Researcher: The target is a DapH/DapD/GlmU-related protein from Erysipelotrichales, possibly just one domain of it, and the binder is an antibody Fv.

Target: MDFLKRAQGLEFAYPIVIEDDVWLGANVIVMPGITIGKGAVIGAGSIVTKNIPPYVVAYGNPCQVQKKLIEDKA

Starting design: VH: EVQLVESGGGLVKPGGSLKLSCAASGFPFDDRLMSWVRQSPEKRLEWVATIQQVFGMIYYPDSVKGRFTISRDNAKNTLYLQMSSLRSDDTAIYYCTRGFVPNRSFRYWGQGTILTVSS VL: DIVVTQSPKFMSTSAGDRVSITCKARQDISNKLNWYQQKPGQSPKLLIYRASNRHTGVPDRFTGSGSGTDFTLTISSVQSEDVADYFCQQNYNKLVTFGAGTKLELK

Predicted complex (target, then binder):
Amino acid sequence: MDFLKRAQGLEFAYPIVIEDDVWLGANVIVMPGITIGKGAVIGAGSIVTKNIPPYVVAYGNPCQVQKKLIEDKA
Amino acid sequence: EVQLVESGGGLVKPGGSLKLSCAASGFPFDDRLMSWVRQSPEKRLEWVATIQQVFGMIYYPDSVKGRFTISRDNAKNTLYLQMSSLRSDDTAIYYCTRGFVPNRSFRYWGQGTILTVSS
Amino acid sequence: DIVVTQSPKFMSTSAGDRVSITCKARQDISNKLNWYQQKPGQSPKLLIYRASNRHTGVPDRFTGSGSGTDFTLTISSVQSEDVADYFCQQNYNKLVTFGAGTKLELK
């Protein structure tokens, strides 16, 4: 959280984008310029160094996609 | 079809313990956030626990933190709620719920199981 | 916790009337507000998610609106099968809360 706040307040050249319905666990660190896609679930303690596609479960250091979430049909 | 069937409710004295179960079917259980929501005799709804599919991502409100433990057994497609140090204001219908991807609303509810805590 | 305040507690109306139920959050919760219907003897049922999206199978007469702090569920022409309790619920953060509920009855 502190890293993300400082990145946003320091006007880095590469903003961080967290799309809708993203679930971040505690103590996730996101590098500058990263987009975390809609509906992604990021495990606690992850270090996100690459863009995360939408609707995945991802975790680790470095954070890696572990599986895709199958969307519920309307 | 998605089905959620709760069991294990009953009559317990204050200070007692009880474990609830929720048998789930009709969806890939290990891919979904699961929750327990209770409804008091006065019809008030209160969320009481959530477990994500990622290990270690478990959440409780202050009202039950330290007394309730949510867990899941993905091999058995079963969600659990272990309750201890029960109080009369824990008396409620306990619903098992599953989140909807992508919006994570409580789309699917079981029929509930009744816990009564009284002397 | 993010308190959501629901009003009215009780509503008595005639079939065909337009009714509105409000839900007010203490802080900006964007569109993270859902509505549920609970008929007597049944479990709650999702009606509206993300403030304004009707869940599959929900009749067109149910409309959700609002964002930020003020949200409304409107029933444009009340039917007898709409007699139920209605609840709003925020999921802006991981600590979910529900409104106290609104009981809708027909005269």

What is the site like?

Modeller: It is mostly loops, with exposed Trp23, acidic Asp20, Asp21 and Asp72, and Lys67 on a strand. Numbering runs sequentially along each chain, and I label antibody residues heavy or light. All structures here are predicted, and every binding verdict is computed from them rather than measured.

Researcher: With the starting design as our template, does heavy T50I/Y59W/R98L/F100Y make binding worse or better?

Modeller: Worse, the prediction says. The template's heavy Tyr59 hydrogen-bonds to target Trp23, and heavy Arg98 forms a salt bridge with target Asp72, which leucine cannot do. The variant has no reliable pose, so the cause is uncertain.

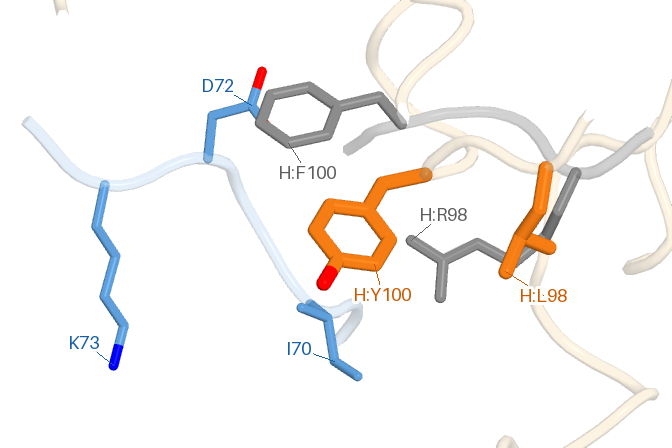
Heavy F100Y/R98L near target Ile70, Asp72 and Lys73, with old side chains gray, new ones orange and target residues blue. Dashes in these pictures mark polar contacts in a single prediction; the discussion ignores those that don't recur across predictions.

Researcher: Is binding preserved with heavy R32Y and light N91Y?

Modeller: Essentially preserved, as modelled. In CDR-H1, heavy Arg32 pairs with target Asp72 and hydrogen-bonds to the Ile70 backbone. Tyrosine lies against Ile70 instead, perhaps compensating, while light Tyr91 only grazes target Asp21. The template stays.

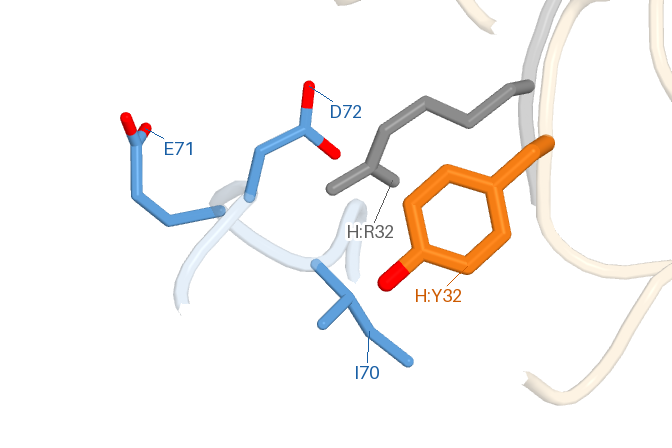
Heavy R32Y beside target Ile70, Glu71 and Asp72.

Researcher: Which way does heavy R32K/Q52V/P102F with light T56L push binding?

Modeller: It is predicted to stay put. Heavy Lys32 loses arginine's polar contacts, and light Leu56 loses a hydrogen bond to target Ala74. But heavy Phe102 covers target Asp21, Gly39, Tyr55 and Glu71, where proline rests only on Tyr55. These may cancel out.

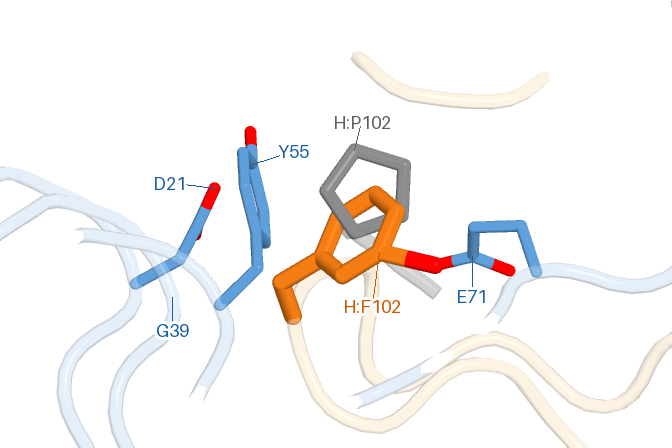
Heavy P102F with target Asp21, Gly39, Tyr55 and Glu71.

Researcher: Does heavy F100R gain or lose affinity?

Modeller: Neither; predicted affinity is conserved. Heavy Phe100, in CDR-H3, leans on target Asp72, whereas arginine hardly reaches it. The ring seems dispensable, and the new charge finds no partner.

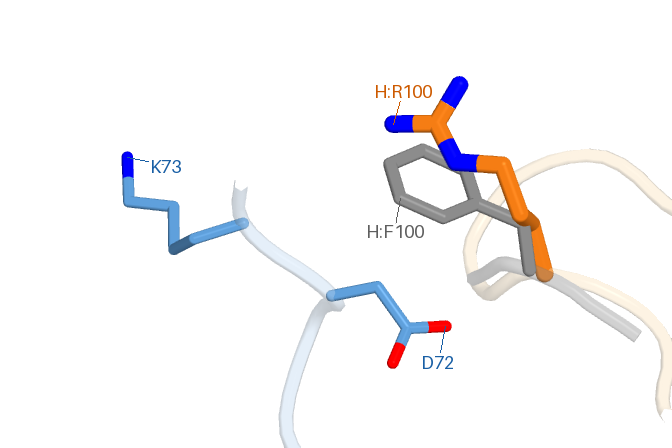
Heavy F100R near target Asp72 and Lys73.

Researcher: Is heavy G99L/P102D better or worse?

Modeller: Worse, by prediction, with no trustworthy pose. Heavy Gly99 skims target Asp72, and heavy Pro102 rests on target Tyr55. Replacing glycine and proline could reshape CDR-H3, and aspartate may be unwelcome near an acidic surface.

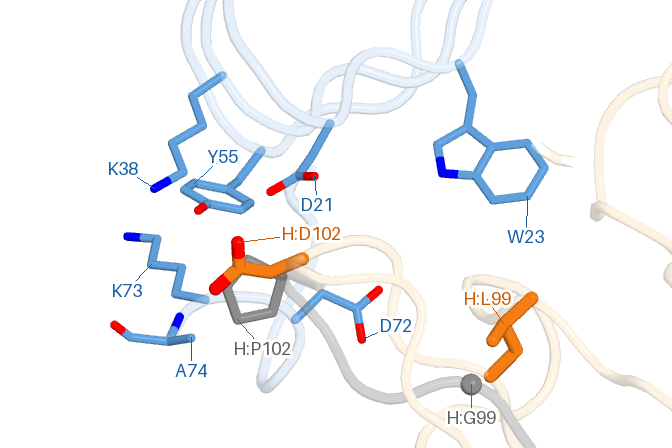
Heavy G99L/P102D near target Asp21, Tyr55 and Asp72.

Researcher: Does binding survive heavy R104N?

Modeller: Yes, it is expected to be about unchanged. Asparagine gives up arginine's hydrogen bond to the target Asp21 backbone but still lies against Trp23, which may be what matters here.

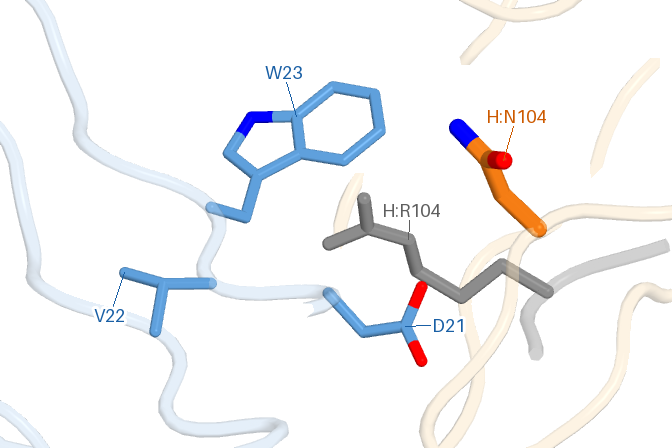
Heavy R104N beside target Asp21 and Trp23.

Researcher: Where does heavy D31Q/F100I/R104N/R107M take binding?

Modeller: Downward, in the model, and the pose is unresolved. Heavy R104N is tolerated alone, which points to the other mutations or the combination. One suspect is heavy Gln31, which lacks aspartate's charge for pairing with target Lys67.

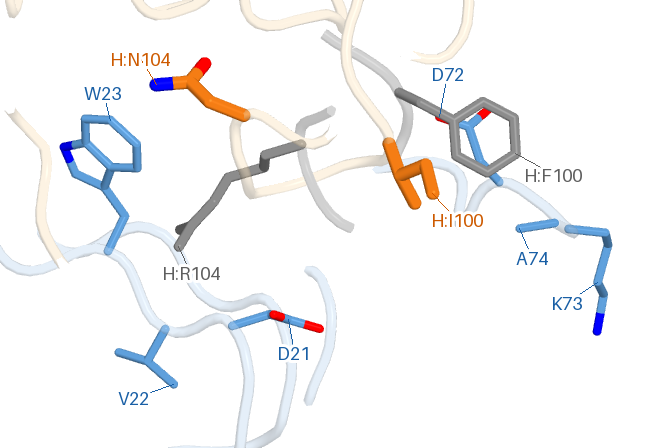
Heavy F100I/R104N near target Asp21, Trp23 and Asp72.

Researcher: Does heavy R32I/Y59K/R104N with light K32H gain or lose affinity?

Modeller: It loses predicted affinity. The mutations remove heavy Tyr59's ring from target Trp23, and the positive charges that heavy Arg32 and light Lys32 offer target Asp72 and Asp21. Without a dependable pose, I can't apportion the loss.

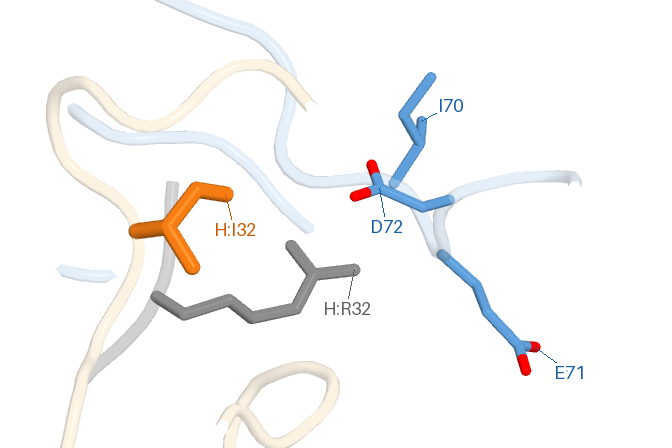
Heavy R32I near target Ile70, Glu71 and Asp72.

Researcher: Does binding get worse or better with heavy M57E?

Modeller: Better, the model suggests. In CDR-H2, methionine lies against target Trp23, Gly25 and Gly43. Glutamate sits on Gly25 and Ala44 and hydrogen-bonds to the Ala26 backbone. Small residues leave backbone accessible, which plausibly favors a polar acceptor. This becomes the template.

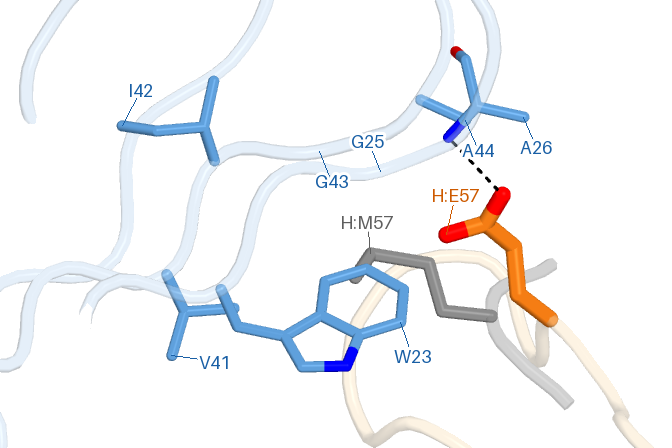
Heavy M57E among target Trp23, Gly25, Ala26, Gly43 and Ala44.

Researcher: Is binding preserved with heavy R32K/F100K?

Modeller: No, it's predicted to fall. Heavy Lys32 loses arginine's bonds to target Ile70 and Asp72. Heavy Lys100 trades phenylalanine's packing for a hydrogen bond to the target Lys73 backbone. Heavy R32K is tolerated in an earlier combination, so context seems to matter.

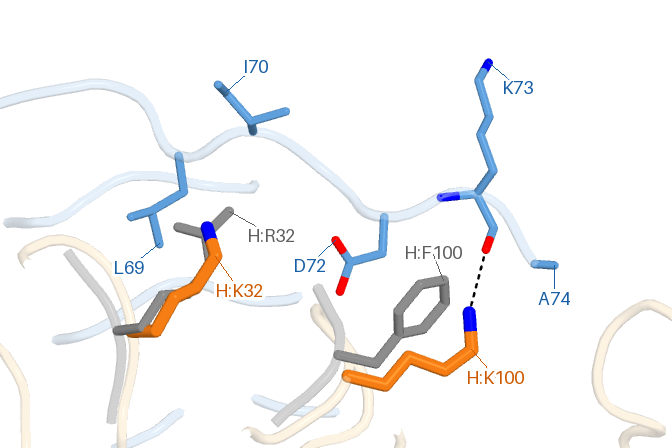
Heavy R32K/F100K near target Ile70, Asp72 and Lys73.

Researcher: In which direction does heavy D31W/P102T move binding?

Modeller: Downward, as computed. Heavy Trp31 touches target Lys67 but cannot keep the salt bridge. Heavy Thr102 leaves target Tyr55 and hydrogen-bonds to the Asp21 backbone, apparently not enough to compensate.

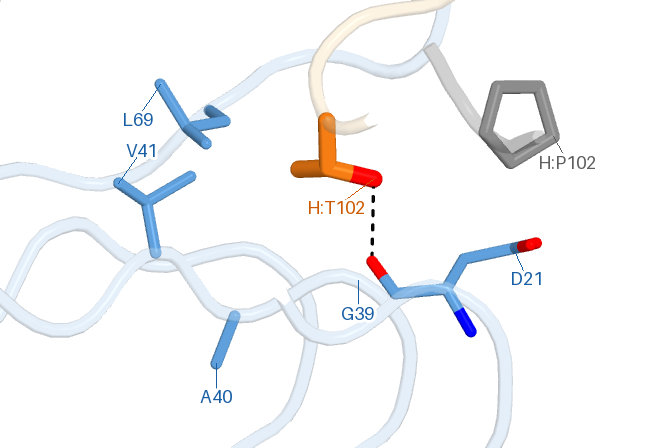
Heavy P102T near target Asp21, Gly39 and Val41, with the old binder laid onto the new pose.

Researcher: Does heavy F100R/V101N/P102Y/S105Q gain or lose affinity?

Modeller: It gains a great deal of predicted affinity and becomes the template. Heavy Arg100 leaves phenylalanine's place by target Asp72 to form a salt bridge with Asp21, and heavy Gln105 hydrogen-bonds to Asp21 where serine has no steady contact. Heavy Asn101 keeps valine's hold on target Asp72, now bonding through its side chain too. Heavy Tyr102 moves from target Tyr55 to Val41, Leu69 and Ile70. Heavy F100R alone is neutral on the starting design, so its new pairing may depend on its neighbors.

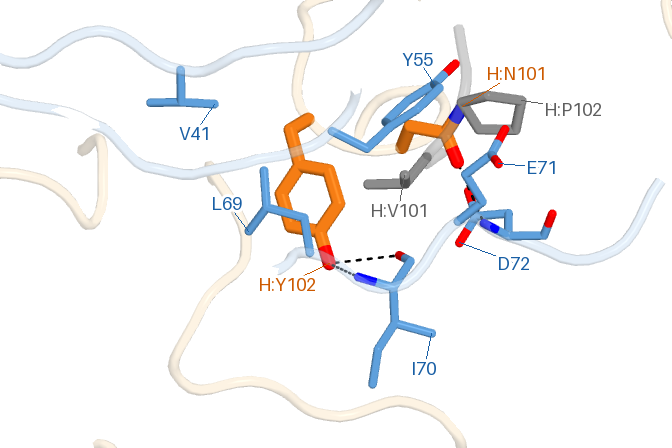
Heavy V101N/P102Y with target Val41, Tyr55, Leu69, Ile70 and Asp72.

Researcher: Is binding better or worse with heavy E57M and light K94R?

Modeller: The prediction is worse. Heavy Met57 loses glutamate's hydrogen bonds to target Trp23 and Ala26. Light Arg94 keeps lysine's bond to the target Leu24 backbone but not its packing on Trp23. This fits a preference for heavy Glu57, though either mutation could contribute.

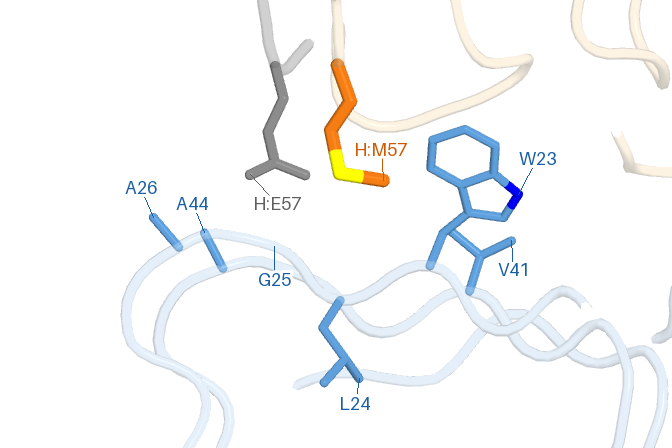
Heavy E57M near target Trp23, Gly25, Ala26 and Ala44.

Researcher: Does binding hold up with heavy Y102A/N103T?

Modeller: It is predicted to hold and improve, so this is the new template. Heavy Ala102 gives up tyrosine's packing and its bond to target Ile70, while heavy Thr103 settles against target Asp21, which asparagine only brushes. The contacts don't readily explain the gain, but the tyrosine appears unnecessary.

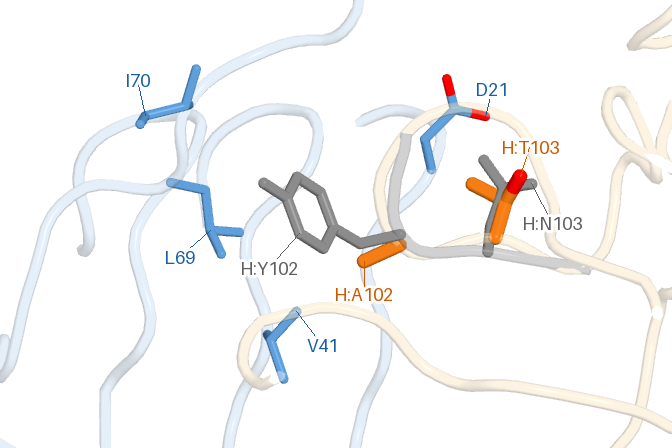
Heavy Y102A/N103T near target Asp21, Val41, Leu69 and Ile70.

Researcher: Which way does heavy L33W/Y59M/R98H/N101T push binding?

Modeller: Sharply downward, by prediction, leaving no credible pose. Heavy Leu33 and Tyr59 contact target Trp23, while heavy Arg98 and Asn101 hold target Asp72. Disturbing both patches at once may be too much.

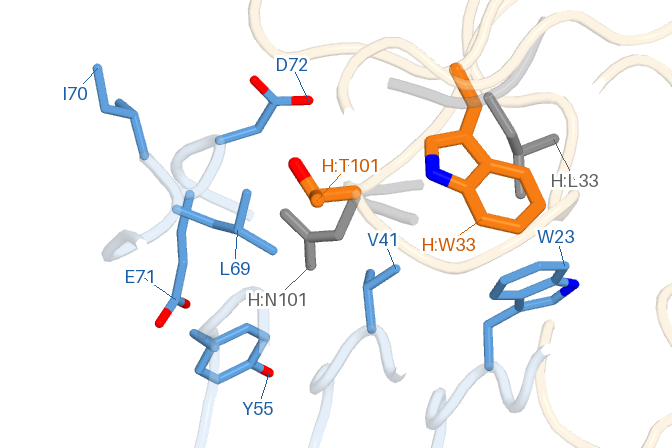
Heavy L33W/N101T near target Trp23, Tyr55 and Asp72.

Researcher: Is affinity gained or lost with heavy R104Y?

Modeller: Neither, as modelled. Tyrosine rests on target Trp23 just as arginine does. Together with the earlier asparagine, this suggests the position needs no charge.

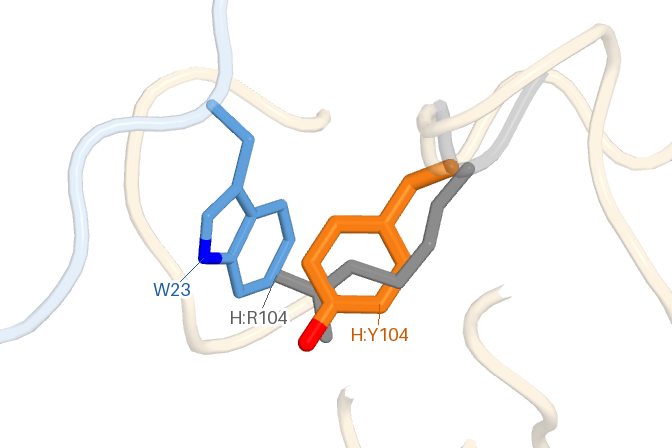
Heavy R104Y against target Trp23.

Researcher: Does heavy Y108F make binding worse or better?

Modeller: Most likely neither, the model says. Both rings only skim target Asp72, so the hydroxyl seems to add little. The template stays.

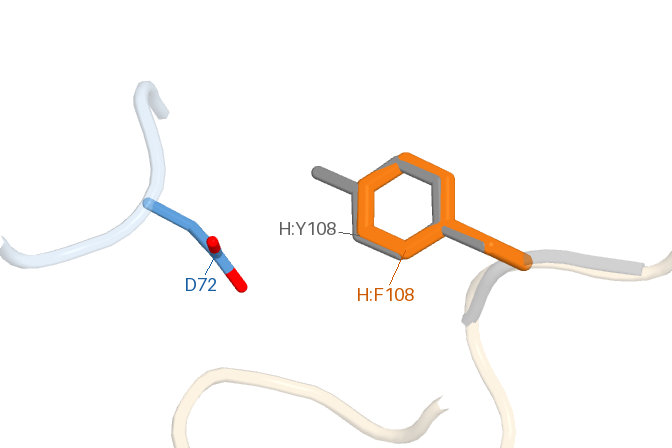
Heavy Y108F near target Asp72.

Researcher: Is binding preserved with heavy D31N?

Modeller: No, predicted binding is reduced. Asparagine hydrogen-bonds to the backbone of target Lys68 and Ile70 but loses the salt bridge with Lys67. Its shape is close to aspartate's, so charge probably matters, which also fits the weaker predictions for the variants with glutamine or tryptophan here.

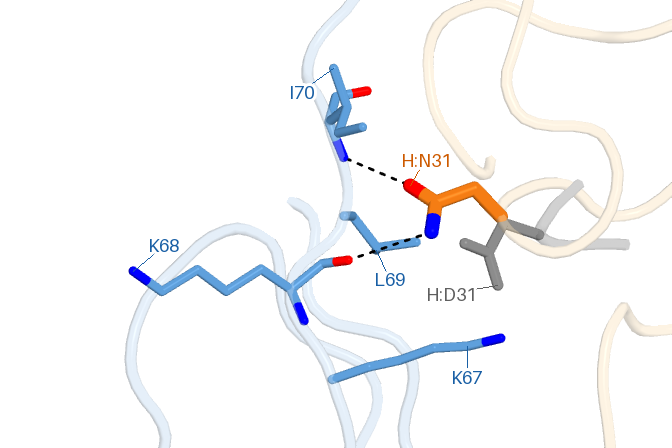
Heavy D31N beside target Lys67, Lys68, Leu69 and Ile70.

Researcher: Which design comes out best overall?

Modeller: The one carrying heavy M57E/F100R/V101N/P102A/N103T/S105Q, with the light chain unchanged. It is predicted to bind far better than the start, with a confidently modelled interface.

Final design: VH: EVQLVESGGGLVKPGGSLKLSCAASGFPFDDRLMSWVRQSPEKRLEWVATIQQVFGEIYYPDSVKGRFTISRDNAKNTLYLQMSSLRSDDTAIYYCTRGRNATRQFRYWGQGTILTVSS VL: DIVVTQSPKFMSTSAGDRVSITCKARQDISNKLNWYQQKPGQSPKLLIYRASNRHTGVPDRFTGSGSGTDFTLTISSVQSEDVADYFCQQNYNKLVTFGAGTKLELK

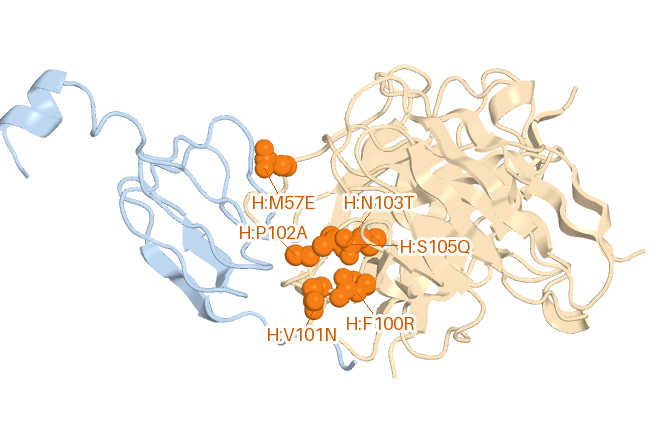
The whole final complex, with the target pale blue, the binder pale orange and side chains that differ from the start as orange spheres.

Researcher: So what does this target want from a binder?

Modeller: The predictions favor positive and hydrogen-bonding partners for its aspartates. Heavy Arg100, heavy Gln105 and light Arg50 engage target Asp21, while heavy Arg32, Arg98 and Asn101 hold target Asp72. Target Trp23 is covered by heavy Leu33, Gln52, Tyr59 and Arg104, plus light Lys94.

The clearest single-position preferences are heavy Asp31 facing target Lys67 and heavy Glu57 bonding to the target Ala26 backbone. Heavy position 102 can be small, at least beside heavy Thr103, and heavy 104 and 108 tolerate the substitutions tried. The predictions argue against removing the charge at heavy 31, and against changing the partners of target Trp23 and Asp72 wholesale.